# Varying an antibody against a peptidylprolyl isomerase

The target, a eukaryotic peptidylprolyl isomerase: MGVQREILRMGNGKDHPKPGDPVELNYTGYLYDESNPDHHKGKEFDSSKRQGPLKATIGTGDVIRGWDEGVPQMTLGEKAILTMSGDYAYGEKGFPGLIPPNASLVFEVELLKIRNQCI

The starting antibody Fv, numbered sequentially along each chain: VH: EVQLVESGAEVKKPGSSVKVSCKASGDTFYRSMYSWVRQAPGQGLEWMGGIILPYDLLNYAQKFQGRVTITADESTSTAYMELSSLRSEDTAVYYCARKPRSRSRDGLSYFSMDVWGQGTTVTVSS VL: QSALTQPASVSGSLGQSVTISCTGSSSNIGRYDGVSWYQQHPGKAPNLMIYDSTRQSGVSNRFSGSKSGNTASLTISGLQAEDEADYYCSSVTSSGIVVFGGGTKLTVL

The site combines polar and hydrophobic patches. At the start, heavy-chain Arg31 and Arg101 form salt bridges with target Asp46, and heavy-chain CDR3 reaches target Asp62 and Ile64. Both chains meet the target loop from Lys93 to Leu98, with several hydrophobic side chains gathered around its Phe95.

All structures and effects on binding described here are computed from a model of the interface, not measured.

## Step 1

What do heavy-chain P54A, R103Y and G107A do to the starting design?

Prediction: Together they are expected to enhance affinity greatly, and all are kept. Tyr103 rests against target Leu54 and Val63, which arginine only grazed, while Ala107 adds a methyl group against target Tyr90 and Phe95. Position 54 stays peripheral. Better filling of hydrophobic space probably helps, though no single change can take the credit.

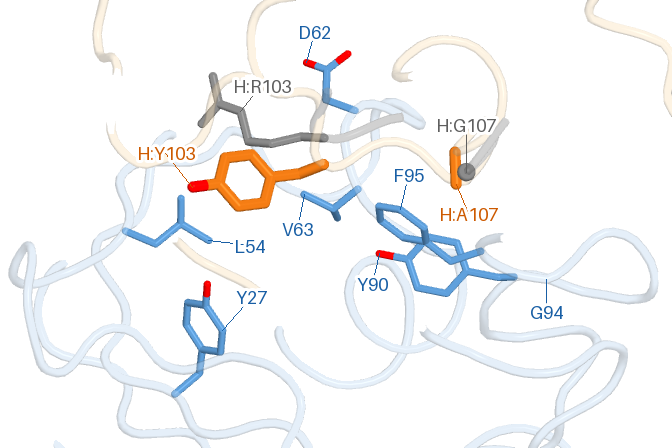
Heavy-chain R103Y and G107A, with old side chains gray, new ones orange, and target residues including Leu54, Val63, Tyr90 and Phe95 blue. These views use one predicted model apiece and draw its polar contacts as dashes; the description keeps to bonds found in a majority of the models.

## Step 2

How do heavy-chain Y30A, L57Y and Y103F fare?

Prediction: This is a poorer predicted binder than the best design so far, and it is dropped. Ala30 keeps contact with target Gln51 but loses Arg50, and Tyr57 makes little contact. Phe103 adds packing against target Tyr27 and Trp67, so extra contacts in one place do not ensure a better design.

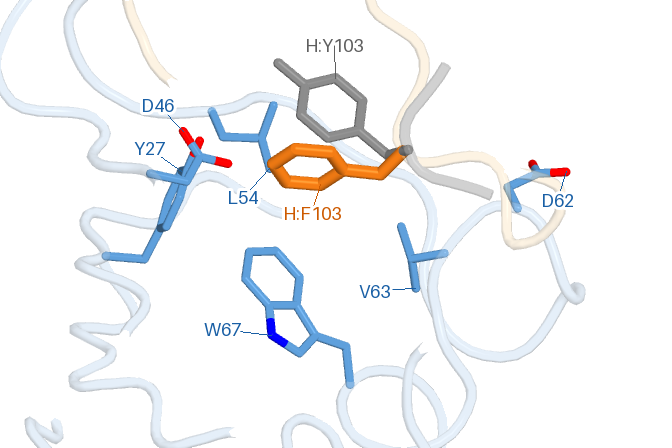
Heavy-chain Y103F near target Tyr27, Leu54, Val63 and Trp67.

## Step 3

What follows from heavy-chain T28N and Y55F?

Prediction: The pair is predicted to improve binding and is carried forward. Asn28 brushes target Gln51, where threonine had no stable contact. Phe55 lacks the hydroxyl but still lies against target Asp46, Phe95 and Leu98, and heavy-chain Tyr103 gains packing with target Tyr27. These small differences leave the source of the gain unclear.

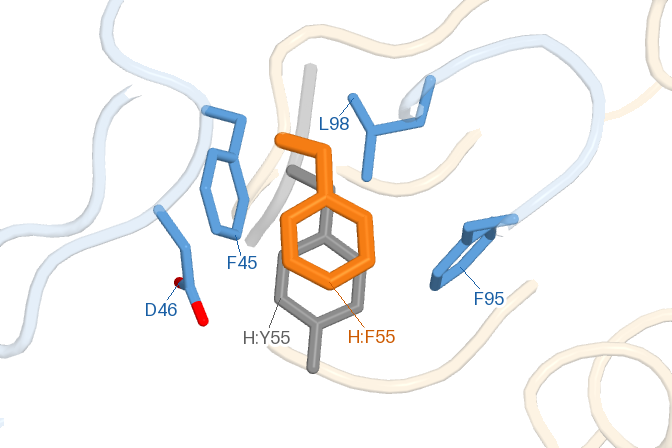
Heavy-chain Y55F beside target Phe45, Asp46, Phe95 and Leu98.

## Step 4

What does heavy-chain Y103F do alone?

Prediction: It is expected to reduce affinity, so tyrosine stays. The ring still meets target Tyr27 and Leu54, but cannot hydrogen-bond to Tyr27 without its hydroxyl. The binder loop's backbone hydrogen bonds to target Ile64 and Asp62 also disappear, suggesting that the hydroxyl helps position it.

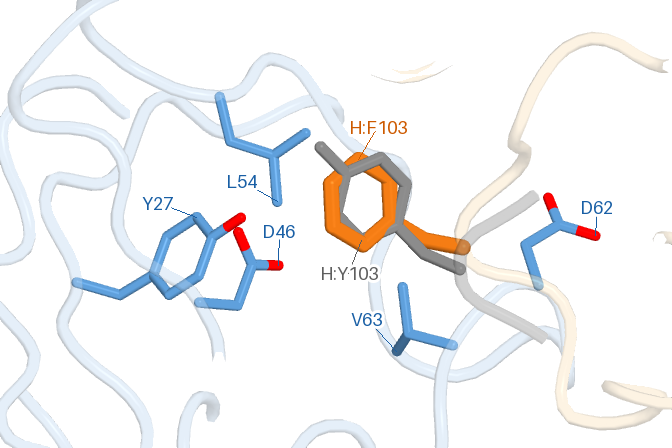
Heavy-chain Y103F with target Tyr27, Leu54, Asp62 and Val63.

## Step 5

What if heavy-chain Y30W and R31V accompany light-chain R31F?

Prediction: The set is predicted to be deleterious and is discarded. Heavy-chain Val31 touches target Gln51 but cannot replace arginine's salt bridge to Asp46 or its hydrogen bonds to Tyr27 and Ser47. Heavy-chain Trp30 retains only target Arg50, while light-chain Phe31 gains target Lys93. The lost polar contacts are a plausible cause.

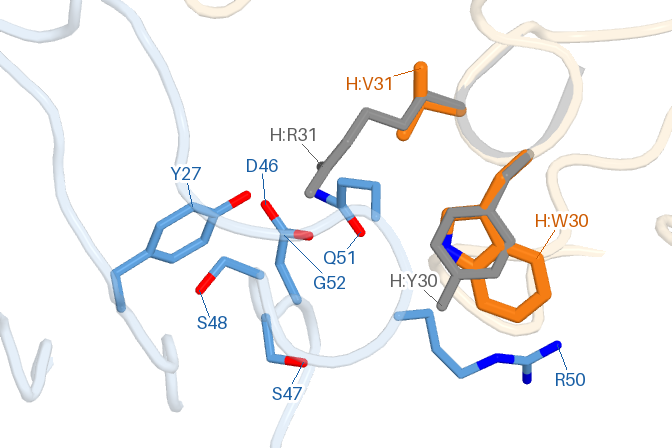
Heavy-chain R31V and Y30W near target Tyr27, Asp46, Arg50 and Gln51.

## Step 6

How does heavy-chain Y110A affect binding?

Prediction: The change is predicted to be neutral and is not adopted. Alanine hardly reaches target Phe95, against which tyrosine was seated. Other binder residues surround Phe95, which may make this ring dispensable.

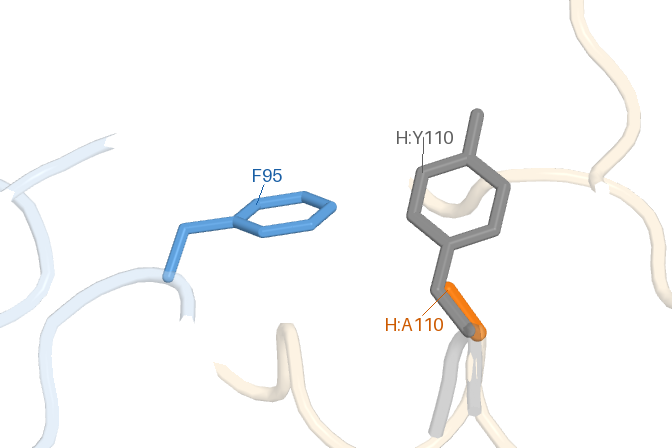
Heavy-chain Y110A beside target Phe95.

## Step 7

What comes of heavy-chain N28L, R105W and F111W?

Prediction: They are predicted to impair binding severely and are dropped. Trp105 reaches target Tyr27, Leu54, Val63 and Trp67, and the antibody sits differently. Trp111 loses phenylalanine's close fit with target Phe95 and Pro96, and Leu28 has no lasting contact. The added bulk may dislodge the wider interface.

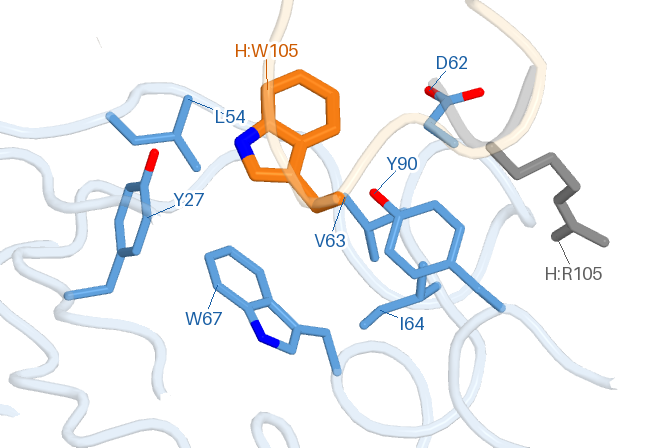
Heavy-chain R105W near target Tyr27, Leu54, Val63 and Trp67, with the old binder overlaid on the new pose.

## Step 8

What about heavy-chain F55I with light-chain Y32G?

Prediction: Affinity is expected to stay about the same, and neither change is kept. Ile55 meets the same target residues as phenylalanine, Asp46, Phe95 and Leu98, so hydrophobic bulk may suffice here. Gly32 gives up tyrosine's packing against target Lys93 and Pro96 without an evident net cost.

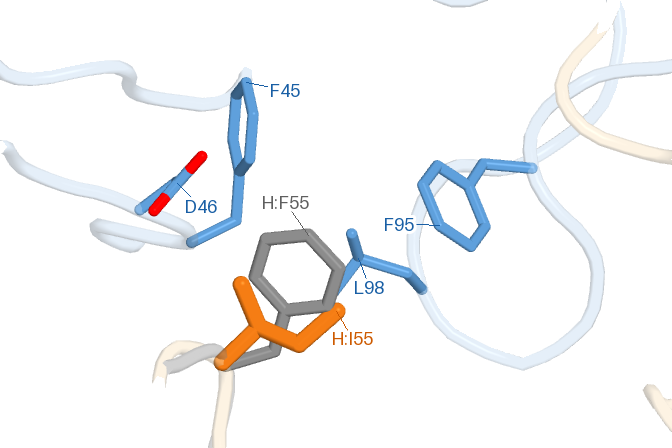
Heavy-chain F55I with target Phe45, Asp46, Phe95 and Leu98.

## Step 9

What is the effect of heavy-chain R101L?

Prediction: It is predicted to be beneficial and joins the best design so far. The salt bridge from position 101 to target Asp46 goes, and leucine only skims target Phe95. However, heavy-chain Ile52 and Leu108 gain packing with target Phe95 and Lys93, respectively. With heavy-chain Arg31 already pairing with Asp46, a second charge near hydrophobic surface may have cost more in lost hydration than it returned.

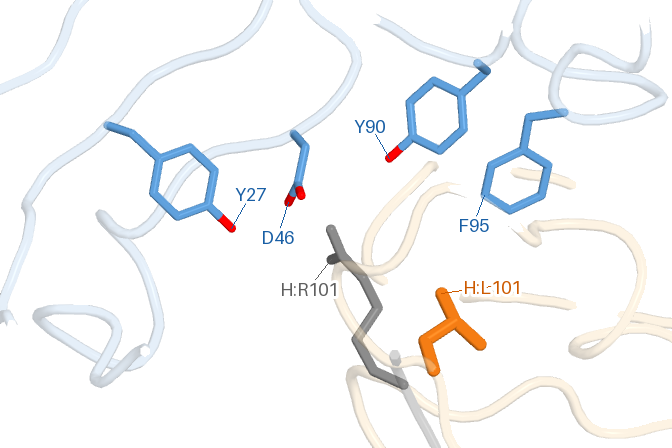
Heavy-chain R101L near target Tyr27, Asp46, Tyr90 and Phe95.

## Step 10

How do heavy-chain R105I and Y110I fare with light-chain S95Y?

Prediction: They are expected to reduce affinity sharply and are set aside. Ile105 still meets target Ile64, Ile110 still meets target Phe95, and light-chain Tyr95 remains marginal. Heavy-chain Ile52 loses its packing with Phe95, but the contacts do not explain so large a drop.

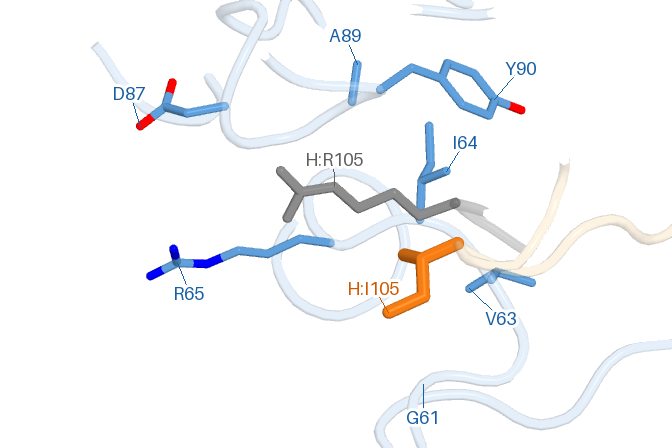
Heavy-chain R105I near target Ile64, Arg65, Asp87 and Tyr90.

## Step 11

What happens with heavy-chain R105V and Y110I?

Prediction: The result is a poorer predicted binder and is not kept. Contacts with target Ile64 and Phe95 persist, but the packing gained by heavy-chain Ile52 and Leu108 in step 9 is lost. Arginine's length or charge may matter at 105, although Y110I, shared with step 10, could also be responsible.

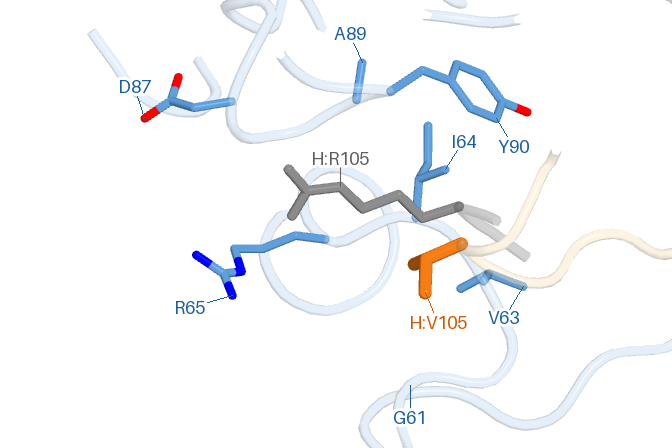
Heavy-chain R105V near target Ile64, Arg65, Asp87 and Tyr90.

## Step 12

Where do heavy-chain Y30H and light-chain S94F lead?

Prediction: The pair is predicted to impair binding and is discarded. His30 retains tyrosine's contacts with target Arg50 and Gln51, and the Phe94 backbone hydrogen-bonds to target Gly97. Heavy-chain Ile52 loses packing with target Phe95; otherwise the contacts offer little explanation.

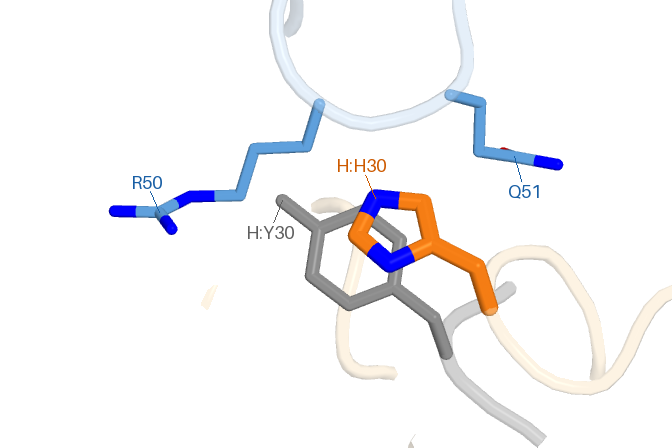
Heavy-chain Y30H beside target Arg50 and Gln51.

## Step 13

What does heavy-chain R31V do by itself?

Prediction: It is predicted to be strongly deleterious, so arginine stays. The variant cannot be placed reliably on the target, leaving its contacts unknown. Valine cannot form arginine's salt bridge to target Asp46, a loss that may matter especially now that heavy-chain Arg101 is gone.

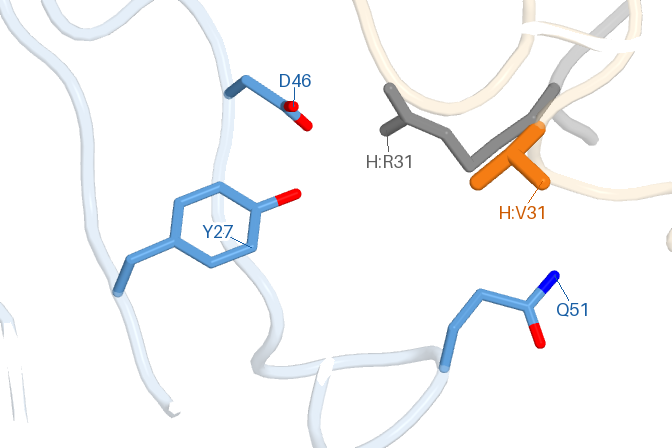
Heavy-chain R31V with target Tyr27, Asp46 and Gln51.

## Step 14

How does light-chain Y32W compare?

Prediction: It is predicted to be neutral, and tyrosine is retained. The larger ring only grazes target Lys93, where tyrosine made closer contact. Along with the glycine in step 8, this suggests a tolerant position.

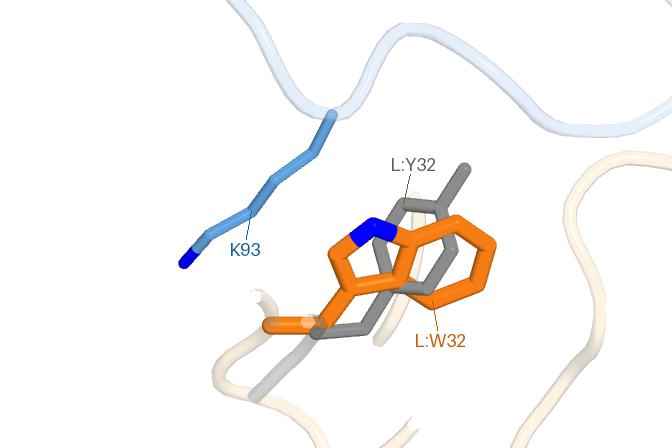
Light-chain Y32W beside target Lys93.

## Step 15

What results from heavy-chain F55Y and light-chain S94M?

Prediction: This is a comparable predicted binder, and the best design so far stands. Tyr55 adds a hydrogen bond to target Asp46 and packing with Phe45. Met94 touches target Pro101 and forms a backbone hydrogen bond with Gly97. The new bonds may merely replace those made with water.

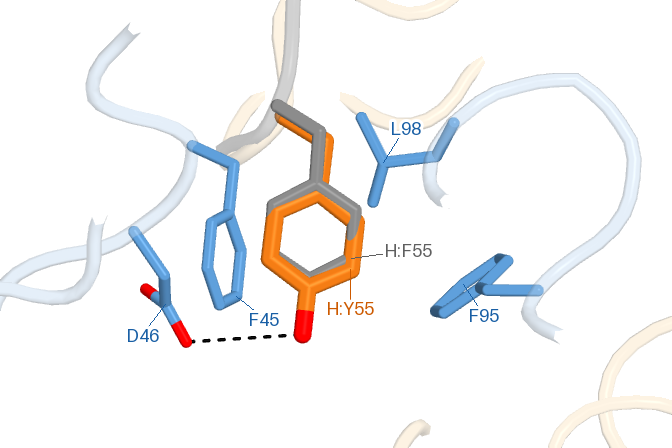
Heavy-chain F55Y with target Phe45, Asp46, Phe95 and Leu98.

## Step 16

How does the design respond to heavy-chain F111T?

Prediction: The change is expected to reduce affinity and is dropped. Small, polar threonine loses the ring's contacts with target Phe95 and Pro96, and heavy-chain Ile52 and Leu57 also lose packing on that loop. Hydrogen bonds gained elsewhere apparently do not compensate.

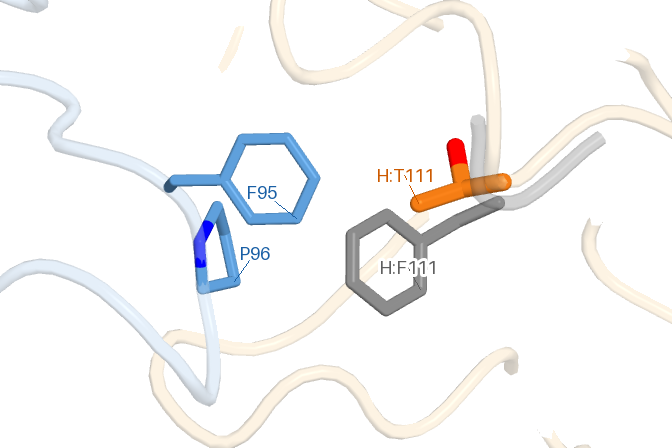
Heavy-chain F111T beside target Phe95 and Pro96.

## What does this target want from a binder?

The best design overall comes from step 9 and is a far better predicted binder than the start. It carries heavy-chain T28N, P54A, Y55F, R101L, R103Y and G107A.

Its sequence: VH: EVQLVESGAEVKKPGSSVKVSCKASGDNFYRSMYSWVRQAPGQGLEWMGGIILAFDLLNYAQKFQGRVTITADESTSTAYMELSSLRSEDTAVYYCARKPLSYSRDALSYFSMDVWGQGTTVTVSS VL: QSALTQPASVSGSLGQSVTISCTGSSSNIGRYDGVSWYQQHPGKAPNLMIYDSTRQSGVSNRFSGSKSGNTASLTISGLQAEDEADYYCSSVTSSGIVVFGGGTKLTVL

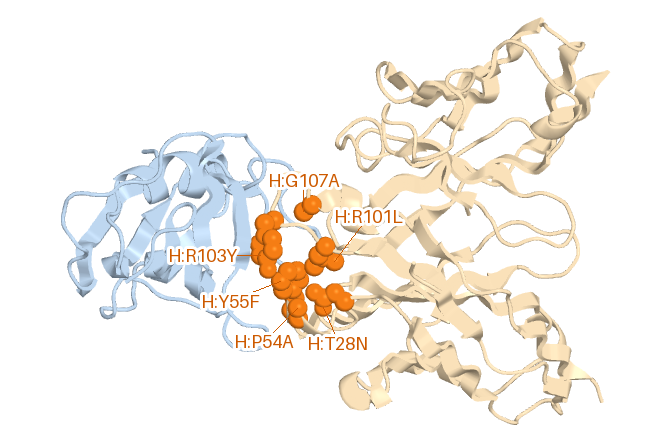
The final complex, with the target pale blue, the binder pale orange and side chains that differ from the start as orange spheres.

The clearest preferences come from single changes in the heavy chain. The predictions favor arginine at 31 to pair with target Asp46, tyrosine at 103 to offer target Tyr27 both a ring and a hydroxyl, and phenylalanine at 111 to cover target Phe95 and Pro96. At 101, they favor leucine over a second arginine.

Combined changes give less certain support to heavy-chain Tyr30 against target Arg50 and Gln51, heavy-chain Arg105 against target Ile64, and heavy-chain Ala107 against target Tyr90 and Phe95. Heavy-chain position 55 appears to accept several sizeable hydrophobic side chains, heavy-chain 110 tolerates alanine, and light-chain 32 seems permissive.

The predictions argue against removing the charge at heavy-chain 31, the hydroxyl at 103 or the ring at 111. They also disfavor the tested combinations that place tryptophan, isoleucine or valine at heavy-chain 105. Overall, they favor close hydrophobic packing supported by a few well-placed polar contacts over simply adding more contacts.